How does a binder hold on to a surface where oily side chains lie among charged and polar ones? Covering nonpolar groups frees them from water, which is favourable, but covering a polar group is costly unless it finds a new partner. This site on the allergen Pet c 1-like from Syzygium oleosum, made up of helices and loops, poses that problem to a 122-residue nanobody. Every structure and binding verdict here is a prediction drawn from a modelled interface, not a measurement.

Target sequence: MAQLVKAENRSKDQLVWVVELQSSAEKVYDFYKKKCYEFPKIMPLVLLKVELVSGERNCVGSVRRWTFVDDKCGSLKDTVEAINDEEKSITWALLDGEVLKKLYKSLKVEYQFTAKDKGCTATVTLTFEKKGDGFPEPAKCGEVIKSMLLAVDAYLLTH

Starting nanobody: QVQLQESGGGLVQAGGSLRLSCAASGTIFSILDAGWYRQAPGKEREFVATIMLGDLTFYADSVKGRFTISRDNAKNTVYLQMNSLKPEDTAVYYCAVDLILLGRRPPLELYWGQGTQVTVSS

In silico complex, binder last:
Amino acid sequence: MAQLVKAENRSKDQLVWVVELQSSAEKVYDFYKKKCYEFPKIMPLVLLKVELVSGERNCVGSVRRWTFVDDKCGSLKDTVEAINDEEKSITWALLDGEVLKKLYKSLKVEYQFTAKDKGCTATVTLTFEKKGDGFPEPAKCGEVIKSMLLAVDAYLLTH
Amino acid sequence: QVQLQESGGGLVQAGGSLRLSCAASGTIFSILDAGWYRQAPGKEREFVATIMLGDLTFYADSVKGRFTISRDNAKNTVYLQMNSLKPEDTAVYYCAVDLILLGRRPPLELYWGQGTQVTVSS
């Protein structure tokens, strides 16, 4: 029996959420691929706007600015780092924002939507590198992302 | 048609407690995000608390540890439990709910309550 030995000094860690949704994998994936600019309509008490900053809308390399309603949260920028239509996966990489300024050297989120007989499973992987050992894990970021998935699911069930 | 019914306000002595309720009725599929805001005389409306789907909550610094926002999705109702009340909490409190409506286009609409007075005496 062979075992792989991984490097013990990892610079990046992961947190994983598994979220069960009632909407089909196709509908949720399409929303995240093409309709993320509608998030302020779904979450008007949290998000003021999402706008394209550079690149081509809905493509790898597009850069978006997410502006929060709470002025103290400010805004953040991310980019679409990867899209895989066959696997229904999308990776967003954070480019700036208070979280990167204060807590993390890097933060990425990968969404993977897996079909079920009814609905789908969303697997959300946060990959991050802390600025140091004393900094917290991004569990709150994951909880926000989970809430966004649930809001999208509820929205899609009426459409 | 959709209606919001706020209740639970009133006059209370400092240190006391009140529980505000905001019940949404009508052809509602779901409440998405909900929150409480307040406006004291001569001041602008200010944020108090928000609850998202999945029960993630956020609070203004002035109320942390004293106020608790919660929701009952089966009743389409949002609550604000206010403990250790102070005269500074005196205000009209408004609920705000983001709703998905059945059979409507657009299906999303943000609704504000009419407000309920909370008066905290010293």
């Amino acid at each position: 029996m062979a075992q792989l030995v991984k490097a013990e000094n990892r610079s990046k860690d992961q947190l994983v959420w598994v979220v069960e949704l009632q909407s089909s994998a196709e509908k949720v994936y399409d929303f995240y691929k093409k309709k993320c600019y509608e998030f302020p309509k779904i979450m008007p008490l949290v998000l003021l706007k999402v706008e394209l900053v550079s690149g081509e809308r809905n493509c790898v390399g597009s850069v978006r600015r997410w502006t929060f309603v709470d002025d103290k949260c400010g805004s953040l920028k991310d980019t679409v780092e990867a899209i895989n239509d066959e696997e229904k996966s999308i990776t967003w990489a954070l480019l700036d924002g208070e979280v990167l300024k204060k807590l993390y050297k890097s933060l990425k989120v990968e969404y993977q939507f897996t079909a079920k007989d009814k609905g789908c499973t969303a697997t959300v992987t946060l990959t991050f590198e802390k600025k140091g050992d004393g900094f917290p894990e991004p569990a709150k970021c994951g909880e926000v992302i989970k809430s966004m998935l649930l809001a999208v699911d509820a929205y899609l069930l009426t459409h | 048609q959709v209606q919001l019914q706020e209740s639970g306000g009133g006059l209370v002595q400092a240190g006391g407690s009140l529980r505000l309720s905001c019940a949404a009725s009508g052809t509602i599929f779901s409440i998405l995000d909900a929150g409480w805001y307040r406006q004291a005389p001569g001041k602008e409306r200010e944020f108090v608390a928000t609850i998202m789907l999945g029960d993630l909550t956020f609070y203004a610094d002035s109320v942390k540890g004293r106020f608790t926002i919660s929701r009952d999705n089966a009743k389409n109702t949002v609550y604000l439990q206010m403990n250790s009340l102070k005269p500074e909490d005196t205000a009209v409190y408004y609920c705000a709910v983001d709703l998905i409506l059945l059979g409507r286009r657009p299906p999303l609409e943000l609704y504000w309550g009419q407000g309920t007075q909370v008066t905290v005496s010293s």

Numbering is sequential along each chain and follows no antibody scheme. Each step mutates the incumbent, meaning the best binder so far.

Binder L53, in CDR2, lies against target L150 and A151, and makes a backbone hydrogen bond with target S147. How does L53→G compare with the starting design?

Prediction: It probably underperforms, so leucine stays. The variant has no reliable modelled pose. Glycine keeps its backbone groups, which suggests that the cost lies in the missing side chain or a more flexible loop.

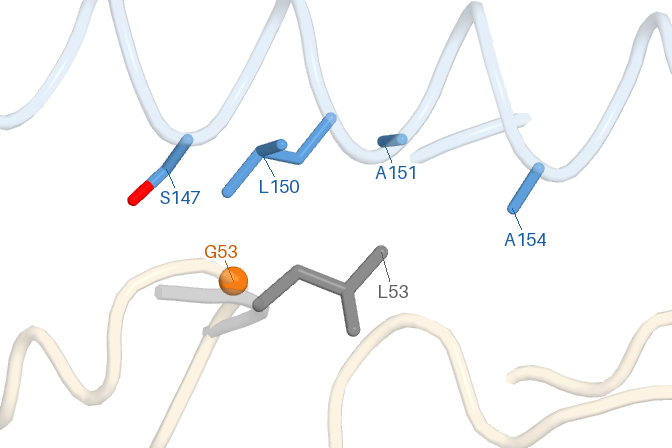
L53→G laid onto the earlier design's pose, with the old side chain gray, the new residue orange, and target S147, L150, A151 and A154 blue. Dashes in these pictures mark polar contacts in a single prediction; the discussion ignores those that don't recur across predictions.

Binder A34, in CDR1, only grazes target L45. Would you expect A34→F to destabilise the complex?

Prediction: Yes, the complex is likely destabilised, and alanine is kept. No dependable binding geometry emerges. A faint contact need not mean spare room, and the ring may crowd target L45 or the nanobody's own residues.

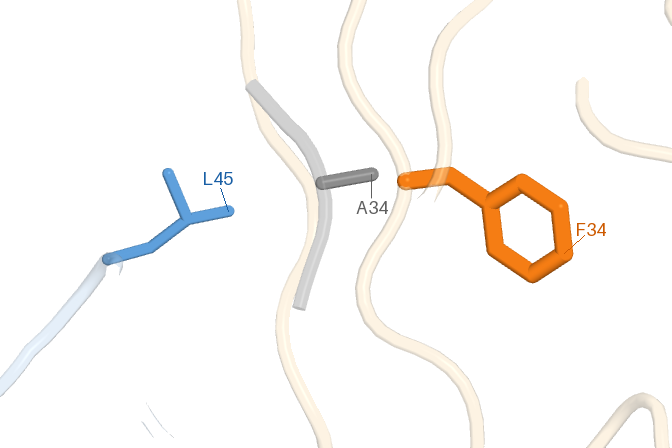
A34→F beside target L45.

Binder L108, in CDR3, rests on target I42 and Y155. Does L108→M hurt or help binding?

Prediction: Neither, so the incumbent stands. Methionine keeps target Y155 and touches K41 in place of I42, while binder P107 also reaches target Y155. One flexible nonpolar side chain seems to substitute adequately for another here.

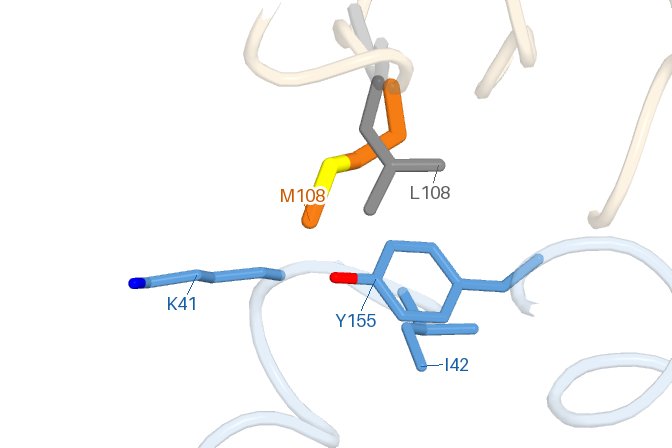
L108→M with target K41, I42 and Y155.

Binder F58, in CDR2, leans on target V144. Is binding lower or higher after F58→K?

Prediction: Lower, and phenylalanine remains. The variant cannot be placed with confidence. Lysine replaces a broad hydrophobic face with a charged, mobile chain, presumably a poor neighbour for valine.

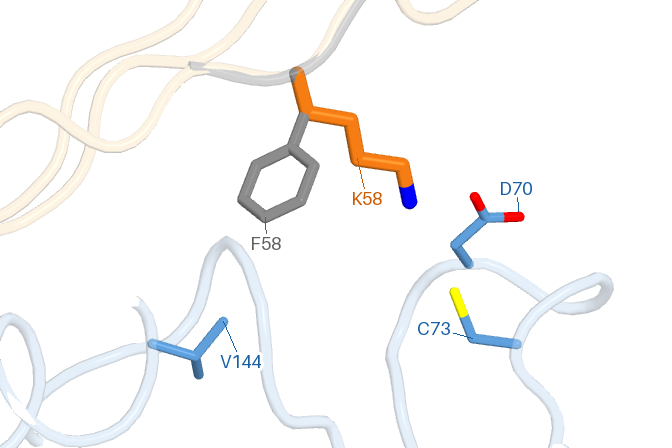
F58→K laid onto the earlier design's pose, with target D70, C73 and V144.

Return to binder A34 and its glancing contact with target L45. Does the A34→N variant bind less or more avidly than the incumbent?

Prediction: Less avidly, so it is set aside. There is no trustworthy pose to inspect. Since an aromatic and a polar replacement both lose, alanine's small size may be what matters.

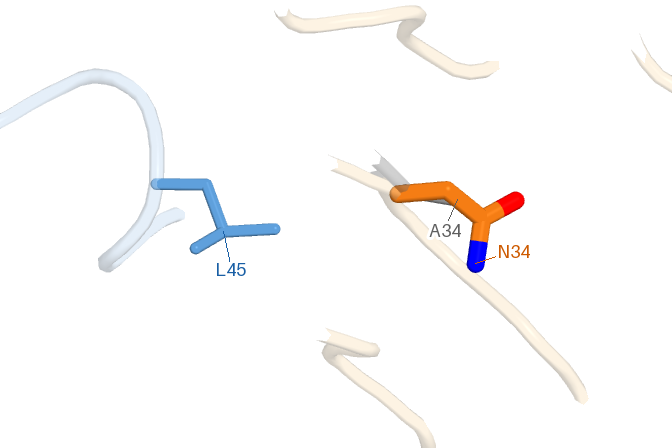
A34→N beside target L45.

Binder L110, in CDR3, sits against target L45. How does L110→G compare with the incumbent?

Prediction: It probably underperforms and is dropped. Its placement on the target is uncertain. Glycine has no side chain to continue the leucine-to-leucine contact, and it may also loosen CDR3.

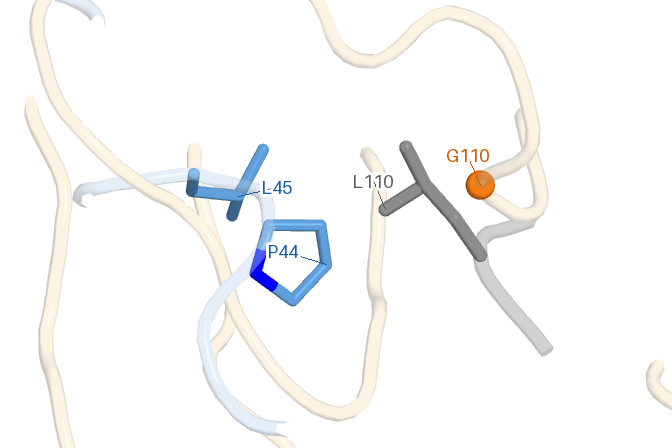
L110→G laid onto the earlier design's pose, with target P44 and L45.

Binder L32, in CDR1, touches target I42 and A151. Would you expect L32→P to destabilise the complex?

Prediction: Yes, the complex is likely destabilised, so leucine is retained. Modelling yields no convincing arrangement. Proline has less reach than leucine and restricts the backbone, either of which could spoil the fit against these helical residues.

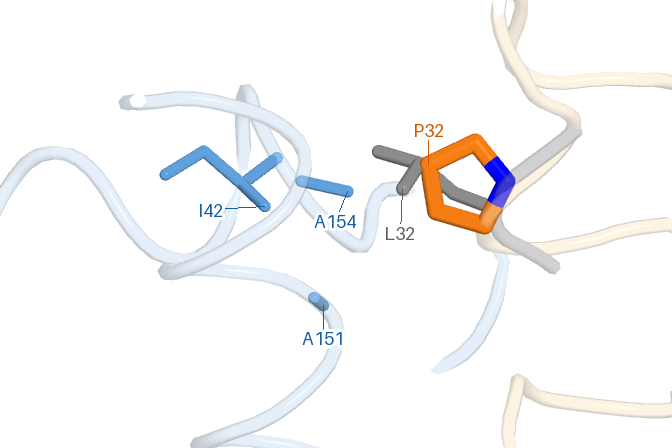
L32→P with target I42, A151 and A154.

Binder S30, in CDR1, has no lasting contact with the target. Does S30→Y hurt or help binding?

Prediction: Neither, and serine stays. Tyrosine reaches target A154, but touching so small a side chain may bury too little surface to repay holding the ring still. An added contact is not necessarily an improvement.

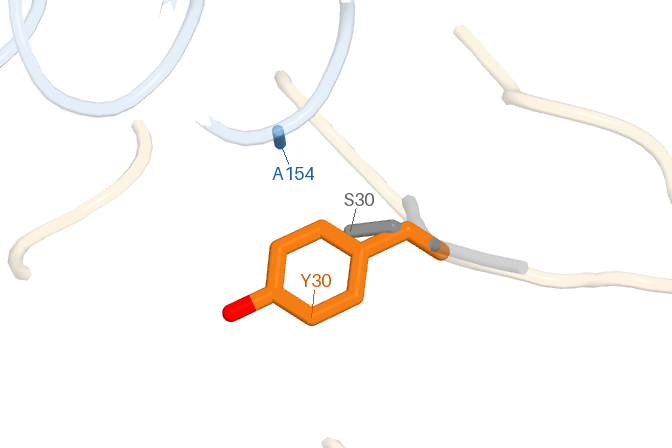
S30→Y beside target A154.

Binder G35, in CDR1, just brushes target L45. Is binding lower or higher after G35→P?

Prediction: Lower, so glycine is kept. No firm pose is available to explain why. Proline adds bulk and removes a backbone hydrogen-bond donor, which could distort the nanobody where it faces target L45.

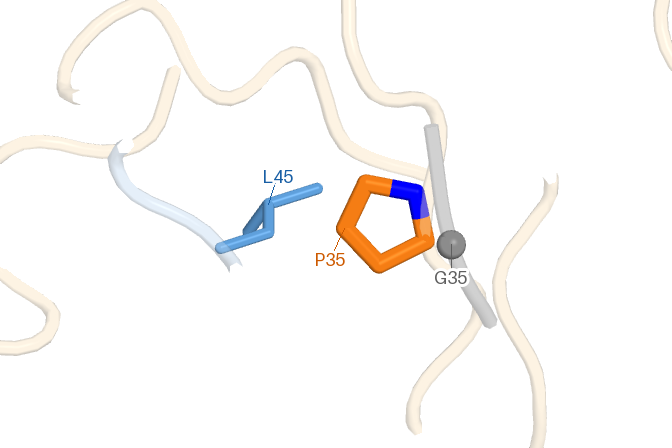
G35→P laid onto the earlier design's pose, with target L45.

Binder M52, in CDR2, nestles against target V46 and S147. Does the M52→K variant bind less or more avidly than the incumbent?

Prediction: Less avidly, and methionine remains. The variant's contacts are unresolved. Lysine is similarly long and flexible, so the likely difficulty is its charge, which would have to shed water beside a valine.

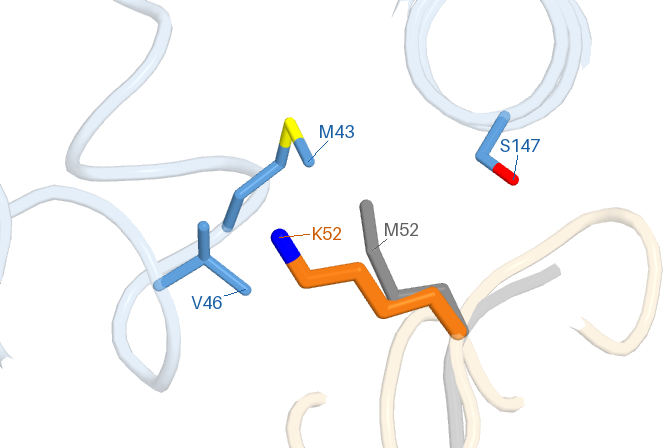
M52→K laid onto the earlier design's pose, with target M43, V46 and S147.

Consider again binder L110, which meets target L45. How does L110→F compare with the incumbent?

Prediction: It probably underperforms, leaving the starting design in place. Again the model settles on no clear pose. With both glycine and phenylalanine disfavoured, the position appears to need leucine's size and shape as well as its hydrophobicity.

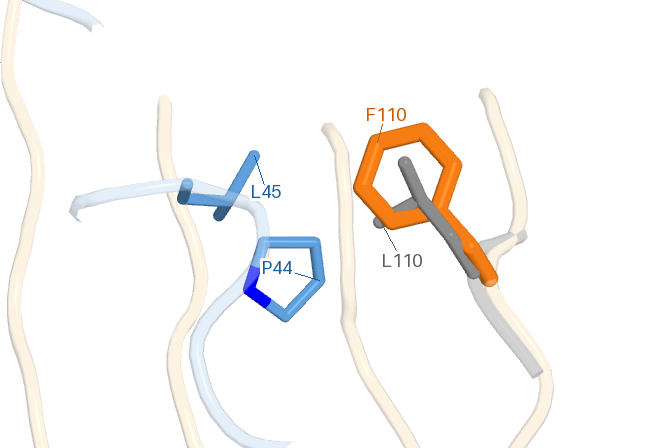
L110→F with target P44 and L45.

Binder L56, in CDR2, lies along target E143 and V144. Would you expect L56→F to destabilise the complex?

Prediction: No, the complex is likely stabilised, and by a large margin. This variant becomes the incumbent. The ring contacts target K140 and V144, while binder F58 gains target V46 and D70, and binder framework residue Y37 leaves target L45. A broad ring may cover the valine and the hydrocarbon stem of the lysine better than leucine can, and the shifted contacts nearby may contribute too.

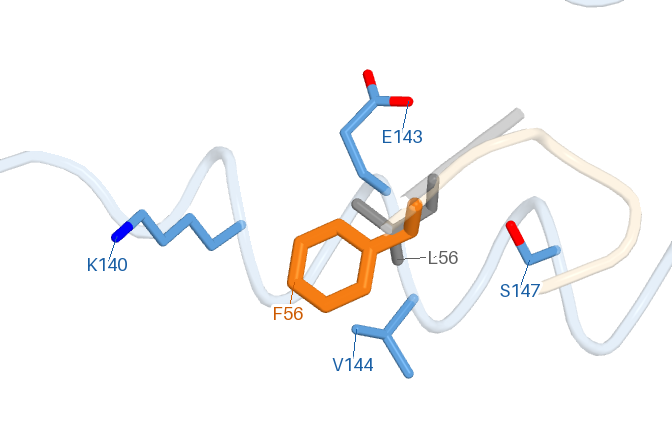
L56→F with target K140, E143, V144 and S147.

In the incumbent, now carrying F56, CDR3 residue D98 rests against target P44. Does D98→F hurt or help binding?

Prediction: It helps, and F98 is carried forward with F56. The ring keeps target P44 and extends to K41 and I42. Elsewhere, binder D33 gains a hydrogen bond to the backbone of target L45, binder M52 reaches target M43, and binder F56 reaches target E143, although binder A96 loses target L45. The likely benefit is that a carboxylate, costly to strip of water, gives way to a ring suited to this largely nonpolar stretch.

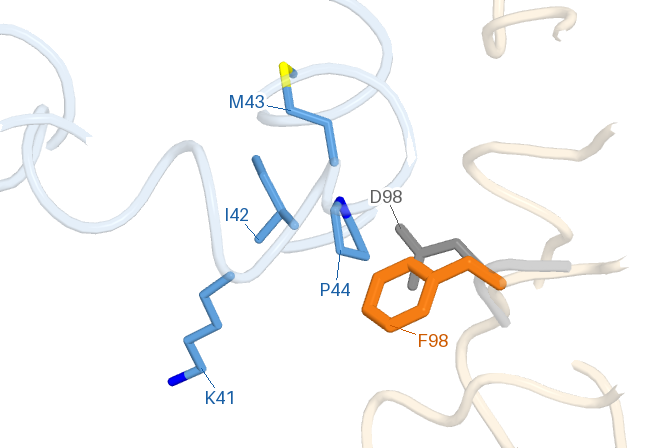
D98→F with target K41, I42, M43 and P44.

Binder G54, in CDR2, makes only faint contact with target S147 and L150. Is binding lower or higher after G54→D?

Prediction: Lower, so glycine stays. Aspartate forms a salt bridge with target K146, hydrogen-bonds to S147 and presses against S147 and L150, but it also lies near the like charge of target E143. Binder F47 gains target V69 and D70, and binder T50 hydrogen-bonds to the target L45 backbone. Meanwhile binder F29 loses target L157 and T158, and binder L32 loses target I42. Repulsion and poorer CDR1 packing plausibly outweigh the new bonds.

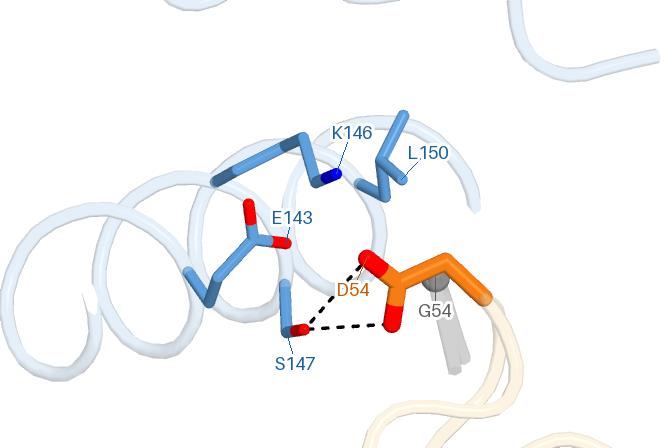
G54→D with target E143, K146, S147 and L150.

In the incumbent, S30 now lightly skims target A154. Does the S30→D variant bind less or more avidly?

Prediction: Less avidly, and it is not adopted. Aspartate finds no steady partner. Binder F47 and T50 gain the same contacts as in the previous step, while binder F29, L32 and D33 lose target L157, I42 and M43 respectively. Tyrosine was tolerated here in the starting design, so the charge may unsettle CDR1 indirectly, though no contact of the aspartate itself explains the result.

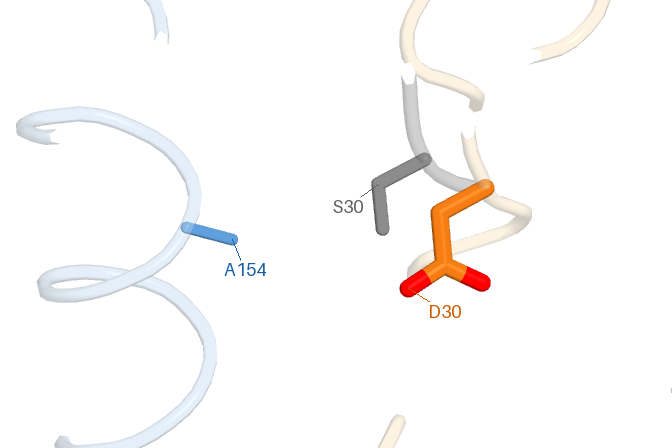
S30→D beside target A154.

Binder F58 now sits against target V46. How does F58→Y compare with the incumbent?

Prediction: It probably underperforms by a wide margin, so phenylalanine is retained. Tyrosine hydrogen-bonds to target D70 and lies against D70 and C73 instead of V46. Binder L32 loses target I42, and binder D33 loses its hydrogen bond to the target L45 backbone. Satisfying the hydroxyl may draw the ring from its nonpolar seat. Together with the earlier lysine result, this suggests that a polar tip is unwelcome here.

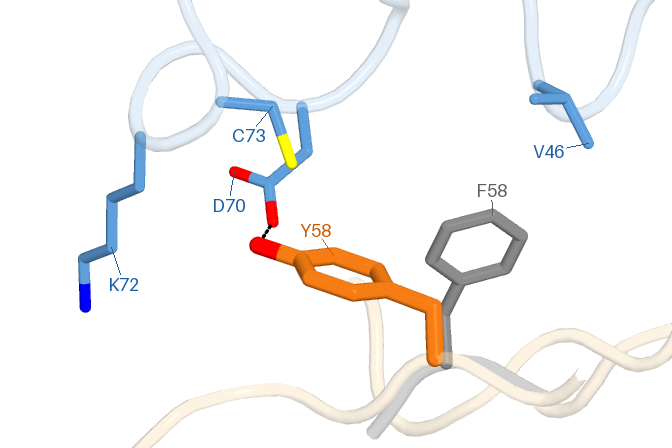
F58→Y with target V46, D70, K72 and C73.

Binder M52 now fits among target M43, V46, S147 and M148. Would you expect M52→L to destabilise the complex?

Prediction: Yes, the complex is likely destabilised severely, and methionine stays. Leucine keeps target M43, V46 and S147 but misses M148. Binder F29, L32 and D33 also lose their packing against target L157, I42 and M43 respectively. Leucine is shorter and branched, whereas lysine was long but charged, so the position seems to need both reach and nonpolar character.

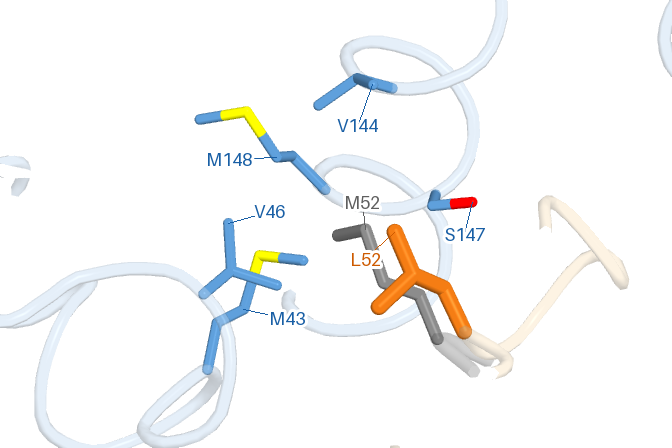
M52→L with target M43, V46, V144, S147 and M148.

The best design overall is L56→F + D98→F. It is predicted to bind far better than the starting nanobody, and its interface is modelled with confidence.

Final nanobody: QVQLQESGGGLVQAGGSLRLSCAASGTIFSILDAGWYRQAPGKEREFVATIMLGDFTFYADSVKGRFTISRDNAKNTVYLQMNSLKPEDTAVYYCAVFLILLGRRPPLELYWGQGTQVTVSS

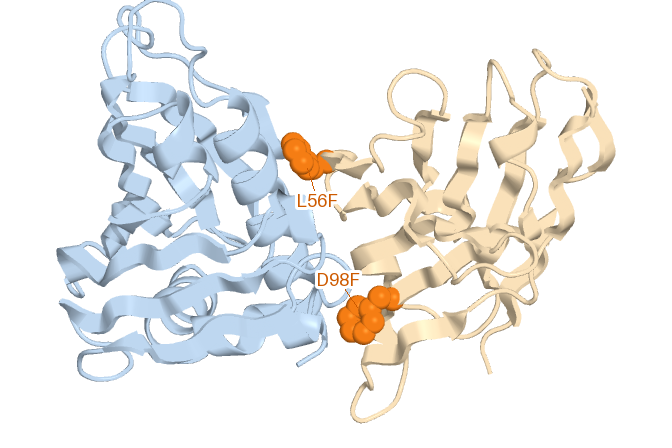
The whole final complex, with the target pale blue, the binder pale orange, and the side chains changed by L56→F + D98→F as orange spheres.

For this target, the predictions favour closely fitted nonpolar side chains covering both its K41 to V46 stretch and its helical surface from K140 to T158. Phenylalanine suits binder position 56, against target K140, E143 and V144, and position 98, against target K41, I42 and P44. Methionine at binder position 52 links the two regions, and a plain phenyl ring at 58 covers target V46. Binder F29, L32, L53 and I100 extend the nonpolar cover along the helix, and position 108 accepts leucine or methionine against target Y155. Polar support in the final model comes from binder D33 bonding to the target L45 backbone, a salt bridge from binder D61 to target K72, and a backbone hydrogen bond between binder P106 and target H159, though none was tested by mutation.

The predictions also favour keeping the binder's A34, G35 and G54 small and its L110 a leucine. They disfavour proline at binder positions 32 and 35, glycine at 53 and 110, aspartate at 30 and 54, and lysine at 52 and 58. Even the conservative-looking F58→Y and M52→L are best avoided, since both are predicted to cost a great deal of binding.